Antibody Fv design against a DUF739 domain-containing protein

The target is a DUF739 domain-containing protein from Bacillota: MQIAKIKGRMTELGIKQKDVAKAWNCAEPTENQKLNGVRPIDLEEADILAMLLKFSKMEYYLFFDKEIA

The starting Fv, with VH and VL each numbered sequentially: VH: EVQLVQSGAEVKKPGESLKISCKGSGYNFLSYFAGWVRQMPGKGLEWMGDIVPTSGVTYYSEKFKVQVTISADKSISTAYLQWSSLKASDTAMYYCARVNFWSLNPIDYWGQGTLVTVSS VL: DIVMTQTPLSLSVTPGQPASISCRSSQSLVDSDGRTALHWYLQKPGQSPQLLIYEASNRAEGVPDRFSGSGSGTDFTLKISRVEAEDVGVYYCMQAFGNTSTFGQGTKVEIK

Predicted starting complex, target first:
Amino acid sequence: MQIAKIKGRMTELGIKQKDVAKAWNCAEPTENQKLNGVRPIDLEEADILAMLLKFSKMEYYLFFDKEIA
Amino acid sequence: EVQLVQSGAEVKKPGESLKISCKGSGYNFLSYFAGWVRQMPGKGLEWMGDIVPTSGVTYYSEKFKVQVTISADKSISTAYLQWSSLKASDTAMYYCARVNFWSLNPIDYWGQGTLVTVSS
Amino acid sequence: DIVMTQTPLSLSVTPGQPASISCRSSQSLVDSDGRTALHWYLQKPGQSPQLLIYEASNRAEGVPDRFSGSGSGTDFTLKISRVEAEDVGVYYCMQAFGNTSTFGQGTKVEIK
Repeated sequence: MQIAKIKGRMTELGIKQKDVAKAWNCAEPTENQKLNGVRPIDLEEADILAMLLKFSKMEYYLFFDKEIA
Repeated sequence: EVQLVQSGAEVKKPGESLKISCKGSGYNFLSYFAGWVRQMPGKGLEWMGDIVPTSGVTYYSEKFKVQVTISADKSISTAYLQWSSLKASDTAMYYCARVNFWSLNPIDYWGQGTLVTVSS
Repeated sequence: DIVMTQTPLSLSVTPGQPASISCRSSQSLVDSDGRTALHWYLQKPGQSPQLLIYEASNRAEGVPDRFSGSGSGTDFTLKISRVEAEDVGVYYCMQAFGNTSTFGQGTKVEIK
């Protein structure tokens, strides 16, 4: 997950970490771990974040690390 | 082995409804977008739309967004393309597509195609 | 809408000779990371299309090294260094920038 780009979009839209925690239906400490890359996100959580932050279809790869061979 | 297996050919009349399917296997269906591409007889390829199979969010070509419905059933790894009222101009080959978002959304695997013929 | 224009629309090539296909987009296909949302496909006669090149210049798995892609921004080229009989078919570029995708018109490649 490209954390800096995702947090930059949050700042641009005025969306706070509490809003993300609400959208994910999780506790704020859990949201903070996921948003900082300490805890992984699944595909459904990525979809919710992409919709909340208005990422395009082309930007979907930003939520996941590249596969390692 | 990655496979996209589409439902069989259809012969329909104008005004009839139709839903064609594409089952993905040999990969995690939820890890890729699914899409549909039209090819009219003797013509080129036309992108119709893509679906995010986890959320059901769809992205349509402007040309097709009011003409068809794209959906997915993630429990059976299947994407669908649906018309409520077919027209003769819908006669075409329809390909389903696996879209790889890690590579900026190329179609990396294609189904075998479903031929839809609409005639009176 | 992003318009994709291929030239030529038809190409007849002597076996063993090179071929070059051009694709032009109405706007830049380069994202904020410098990656290019341009892909190439081949549809052989009677077959489904297959991916040849992704992100302008990367060969898909199993694609021979006689195929190469290049270009930037709005102008892209697919080259076949030595055309073989199995390369016959229709070649398509496709943009995947933003929320949509658009194919070029296709270039039919034949052996003469």

All structures and binding changes described here are predictions of a computational model, not experimental observations.

What does VH T54S do in CDR-H2? It is predicted to be neutral, and the starting design remains the parent, the design on which mutants are built and against which they are judged. Threonine lies against target L43 and E44 and hydrogen-bonds to target D47. Serine keeps the bond but gives up the packing, which suggests that the threonine methyl contributes little.

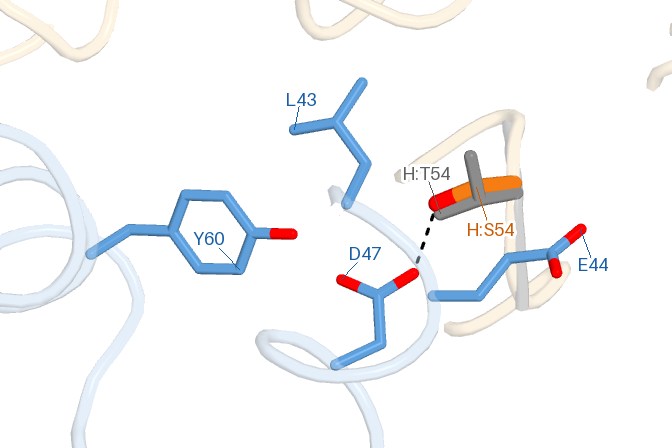
VH T54S near target L43, E44, D47 and Y60, with the old side chain gray, the new one orange and target residues blue. Only one of the repeated predictions is pictured each time, with dashes for its possible hydrogen bonds; some don't hold up in repeat predictions, and the text doesn't count them.

How does VL N99Q fare in CDR-L3? The modelled interface deteriorates, so asparagine stays. It rests against target S56 and hydrogen-bonds to the backbone of target K57. Glutamine has a backbone hydrogen bond to K57 but loses the S56 contact, and the backbone bond between VL G98 and target M58 disappears. One extra methylene may be enough to displace the loop.

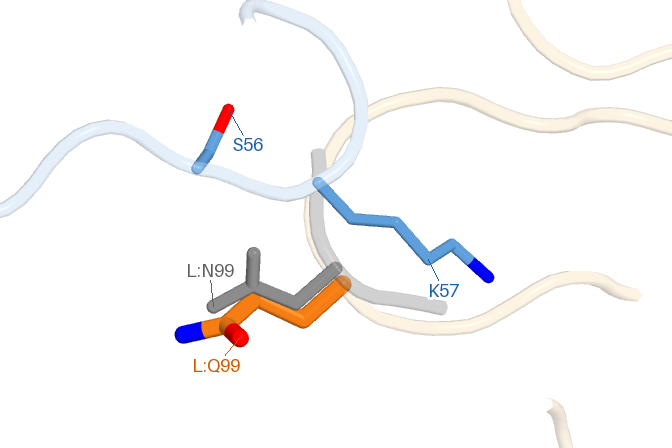
VL N99Q with target S56 and K57.

What happens with VH W102Y in CDR-H3? This mutant is superior by the score and becomes the parent. Tryptophan only grazes target Y61, F64, D65 and E67, whereas tyrosine settles against target F64 and K66. Elsewhere, VL D33 gains a hydrogen bond to target Q2. The smaller side chain may be easier to accommodate than the broad, rigid indole.

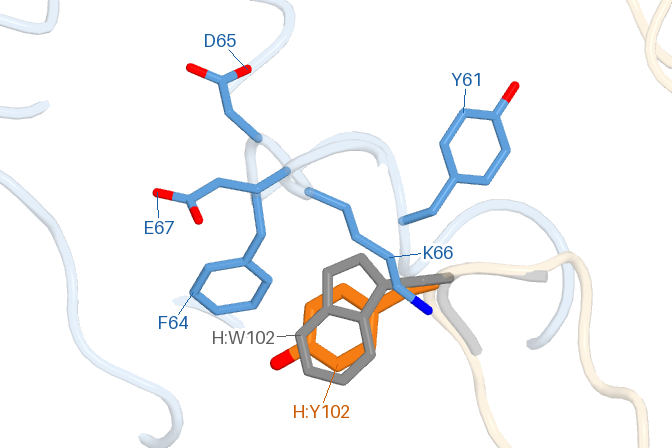
VH W102Y among target Y61, F64, D65, K66 and E67.

What is the effect of VL D31F in CDR-L1? The replacement is predicted to be deleterious and is dropped. Aspartate contacts target M58 and hydrogen-bonds to target Y61. Phenylalanine touches both, along with target E59, but cannot form that bond. The polar links from VL S32 and D33 to target K5, and from VL D33 to target Q2, also vanish. Added packing apparently cannot make up for this network.

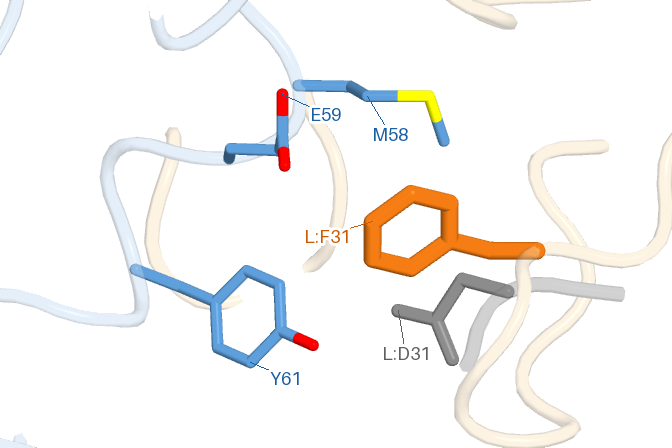
VL D31F beside target M58, E59 and Y61.

What if VL N99E puts an acid in CDR-L3? The mutant is far inferior by the score, and the parent stands. Like glutamine, glutamate has a backbone hydrogen bond to target K57 but loses the target S56 contact and the bond between VL G98 and target M58. Hydrogen bonds from VL S32 to target K5 and VL D33 to target Q2 go too. Charge may compound the problem of length.

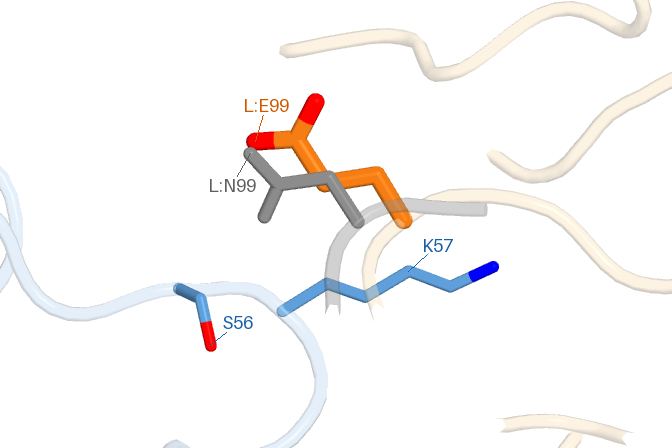
VL N99E with target S56 and K57.

And what about a base, VL N99R? The modelled interface deteriorates sharply, so asparagine is retained. Arginine merely brushes target S56 and K57, the bond between VL G98 and target M58 again breaks, and VH D50 loses its packing against target K57. Longer side chains fare poorly whether neutral, acidic or basic, which points to size as the shared problem.

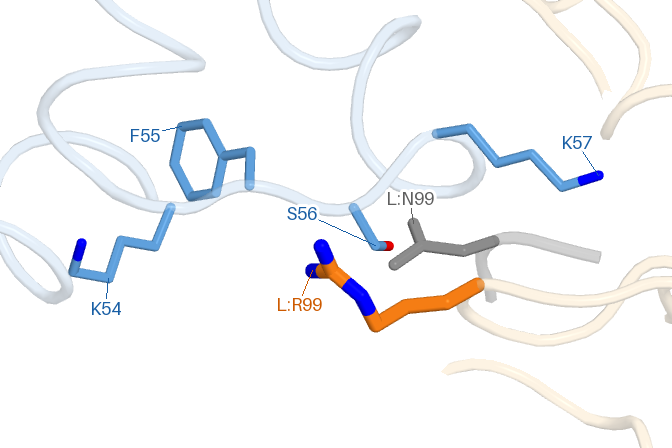
VL N99R alongside target K54, F55, S56 and K57.

How does VH Y102D compare with the parent? It is inferior by the score, and tyrosine is kept. Aspartate gives up the ring's contacts with target F64 and K66 and only skims target Y61 and F64. A short carboxylate is probably a poor match for a partly aromatic surface with acidic residues nearby.

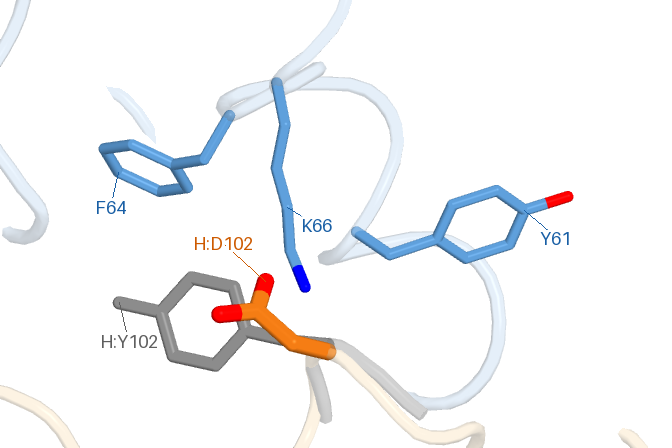
VH Y102D near target Y61, F64 and K66.

What comes of enlarging a CDR-H3 side chain with VH L104W? It is predicted to be strongly deleterious and is not carried forward. Leucine sits against target Y61, and tryptophan reaches target M58 as well. However, VL D31, S32 and D33 lose hydrogen bonds to target Y61, K5 and Q2, respectively. The indole plausibly crowds the place where CDR-L1 meets the target.

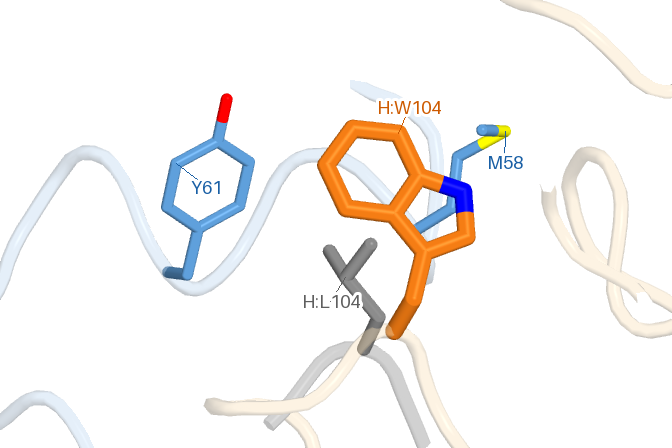
VH L104W with target M58 and Y61.

Does VL S32D make a difference? The mutant is about level by the score, leaving the parent in place. Serine hydrogen-bonds to target K5. Aspartate could in principle form a salt bridge with that lysine, but here it hardly makes contact. Either the serine bond matters little or general charge attraction offsets its loss.

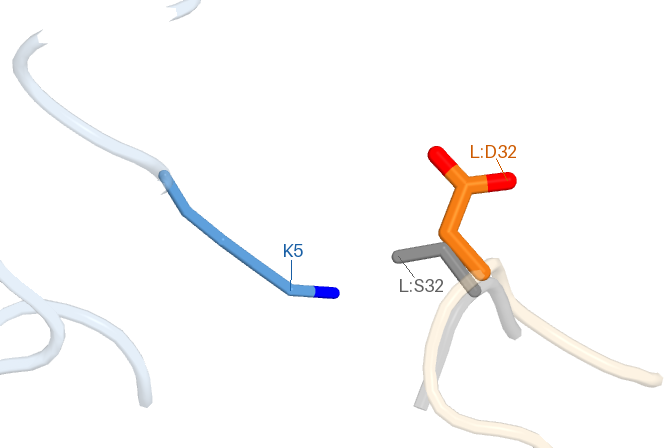
VL S32D beside target K5.

What follows when VL G98L adds a side chain to CDR-L3? The modelled interface is about as good as before, and glycine stays. Leucine preserves the bond between its own backbone and that of target M58, and adds contact with target S56. There seems to be room for a side chain, but little reward for filling it.

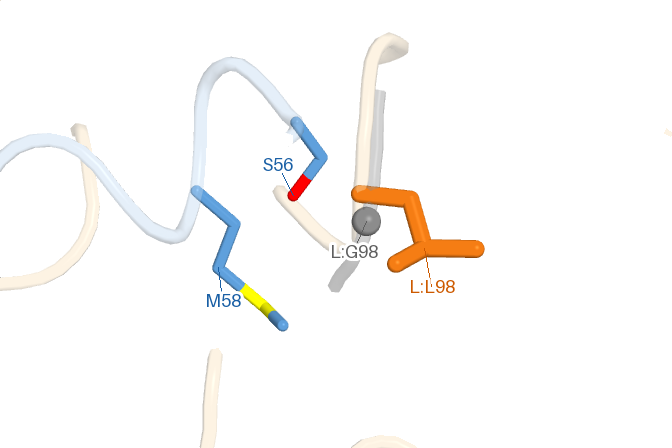
VL G98L with target S56 and M58.

How does CDR-H2 respond to VH S55R? The modelled interface improves, and this mutant becomes the parent. Serine contacts only target D47, through packing and a backbone hydrogen bond. Arginine extends along target E44, D47 and I48 and forms a salt bridge with D47. Although VH T54 loses its hydrogen bond to that aspartate, VH V52 gains contacts with target L43, D47 and Y60. A long, positive side chain likely suits this acidic helix face.

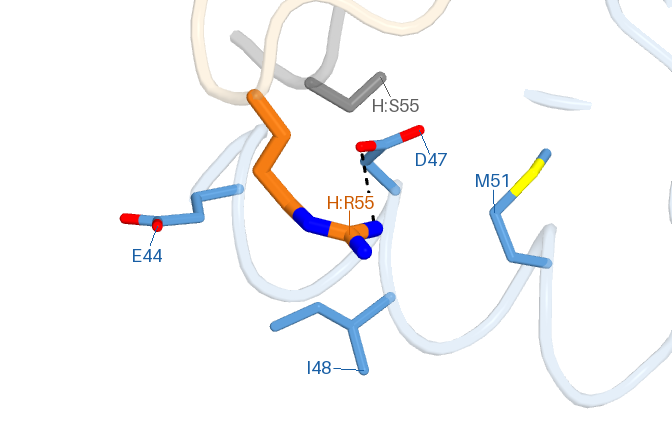
VH S55R near target E44, D47, I48 and M51.

What does adding a hydroxyl through VH F101Y do? It is predicted to be deleterious, so phenylalanine remains. That ring nestles among target L43, Y60 and F64, of which tyrosine keeps only Y60. VH T54 regains its bond to target D47, but VH R55 loses its salt bridge and VH V52 its contacts with target L43 and D47. The hydroxyl probably fits badly in this hydrophobic patch, with effects that spread to CDR-H2.

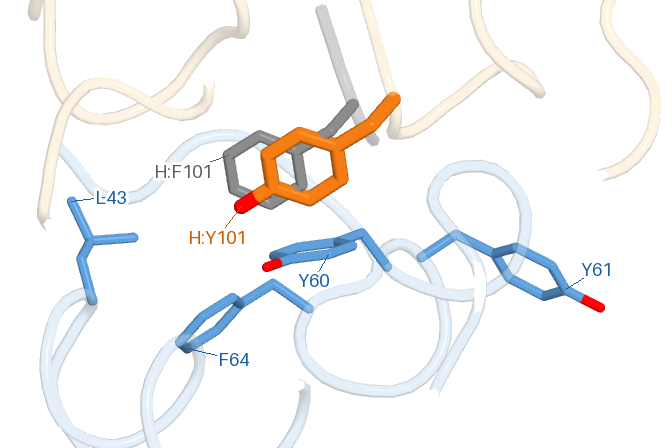
VH F101Y among target L43, Y60, Y61 and F64.

Where does VL A96W in CDR-L3 leave the design? It is inferior by the score and is set aside. Alanine has only glancing contact with target M58, and tryptophan does little better with target K57 and M58. Meanwhile VH D50, V52 and V57 lose packing against target K57, Y60 and M51, respectively. The bulk may shift how VH sits on the target.

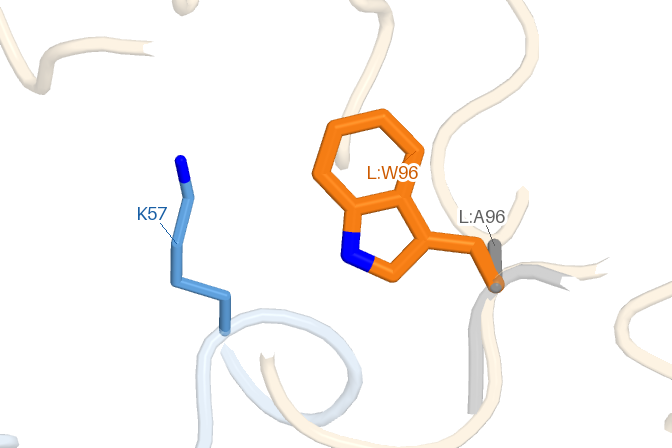
VL A96W near target K57.

What is the result of VL D33M in CDR-L1? It is predicted to be neutral, and the parent is unchanged. Aspartate hydrogen-bonds to target Q2 and Y61 and forms a salt bridge with target K5, while methionine lies against the same residues. A close approach of like charges, VH D108 and target E67, also disappears. Packing and reduced repulsion may together balance the lost polar bonds.

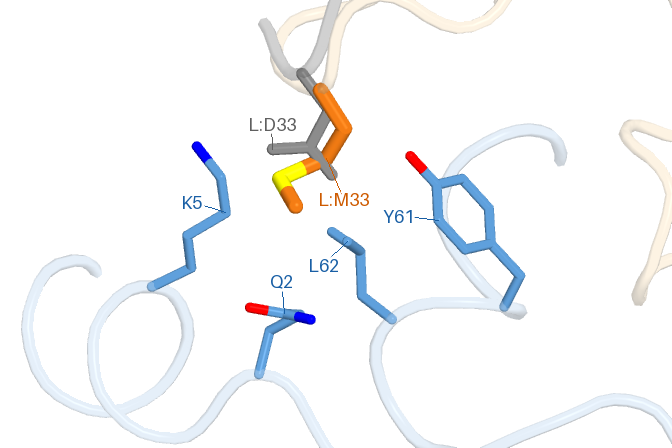
VL D33M with target Q2, K5, Y61 and L62.

How does VH V57T turn out in CDR-H2? The replacement is predicted to be beneficial and joins the parent. Threonine, close to valine in shape, keeps the contact with target M51 and adds a hydrogen bond to target D47. The gain plausibly comes from adding a polar bond without sacrificing packing.

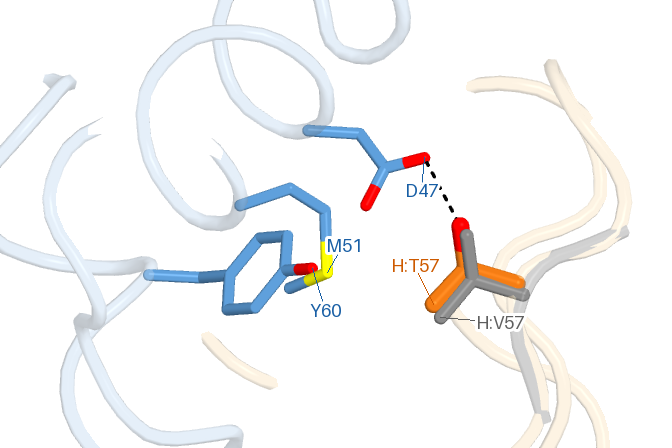
VH V57T beside target D47, M51 and Y60.

What does VH Y102R change? By the score the mutant is roughly equivalent, so tyrosine stays. In this parent, tyrosine contacts target F64, K66, E67 and I68 and hydrogen-bonds to the I68 backbone. Arginine only grazes target Y61, and VH Y32 loses its hydrogen bond and packing with target E67. VH D108 is no longer close to that glutamate, which may help, but the contacts do not explain why so much loss costs so little.

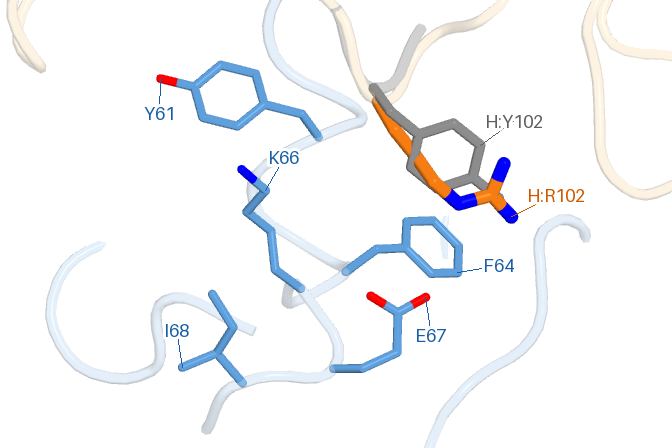
VH Y102R with target Y61, F64, K66, E67 and I68.

The best design overall carries VH S55R, V57T and W102Y. It is far superior to the start by the score, and its interface is predicted with confidence.

Its sequence: VH: EVQLVQSGAEVKKPGESLKISCKGSGYNFLSYFAGWVRQMPGKGLEWMGDIVPTRGTTYYSEKFKVQVTISADKSISTAYLQWSSLKASDTAMYYCARVNFYSLNPIDYWGQGTLVTVSS VL: DIVMTQTPLSLSVTPGQPASISCRSSQSLVDSDGRTALHWYLQKPGQSPQLLIYEASNRAEGVPDRFSGSGSGTDFTLKISRVEAEDVGVYYCMQAFGNTSTFGQGTKVEIK

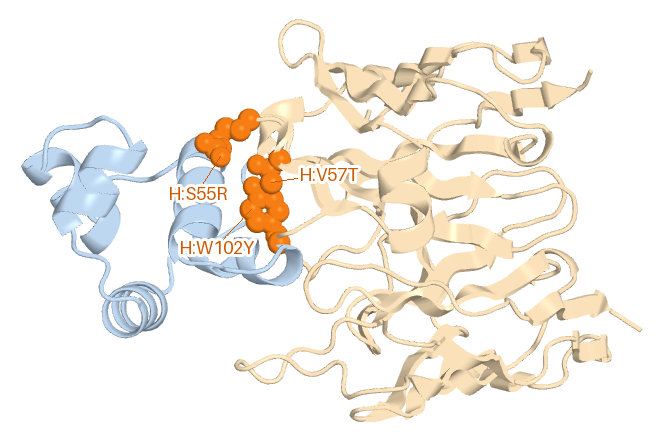
The final complex, with the target pale blue, the binder pale orange and side chains that differ from the start as orange spheres.

What does this target want from a binder? Around target D47, the predictions favor a long cation at VH 55 and a small, branched hydrogen-bond donor at VH 57. They favor phenylalanine at VH 101, against target L43, Y60 and F64, and leucine at VH 104, against target Y61. At VH 102, tyrosine is preferred to tryptophan or aspartate, though arginine shows that a ring is not essential.

Target K57 and M58 are held by the VH D50 salt bridge and by backbone hydrogen bonds involving VL G98 and N99, with the compact asparagine preferred at VL 99. Target Y61 is better served by aspartate than phenylalanine at VL 31, while VH 54 and VL 32, 33 and 98 tolerate the replacements tried. The predictions disfavor longer side chains at VL 99, a hydroxyl on VH F101, and large aromatics at VH 104, VL 31 or VL 96, all of which cost contacts elsewhere in the interface.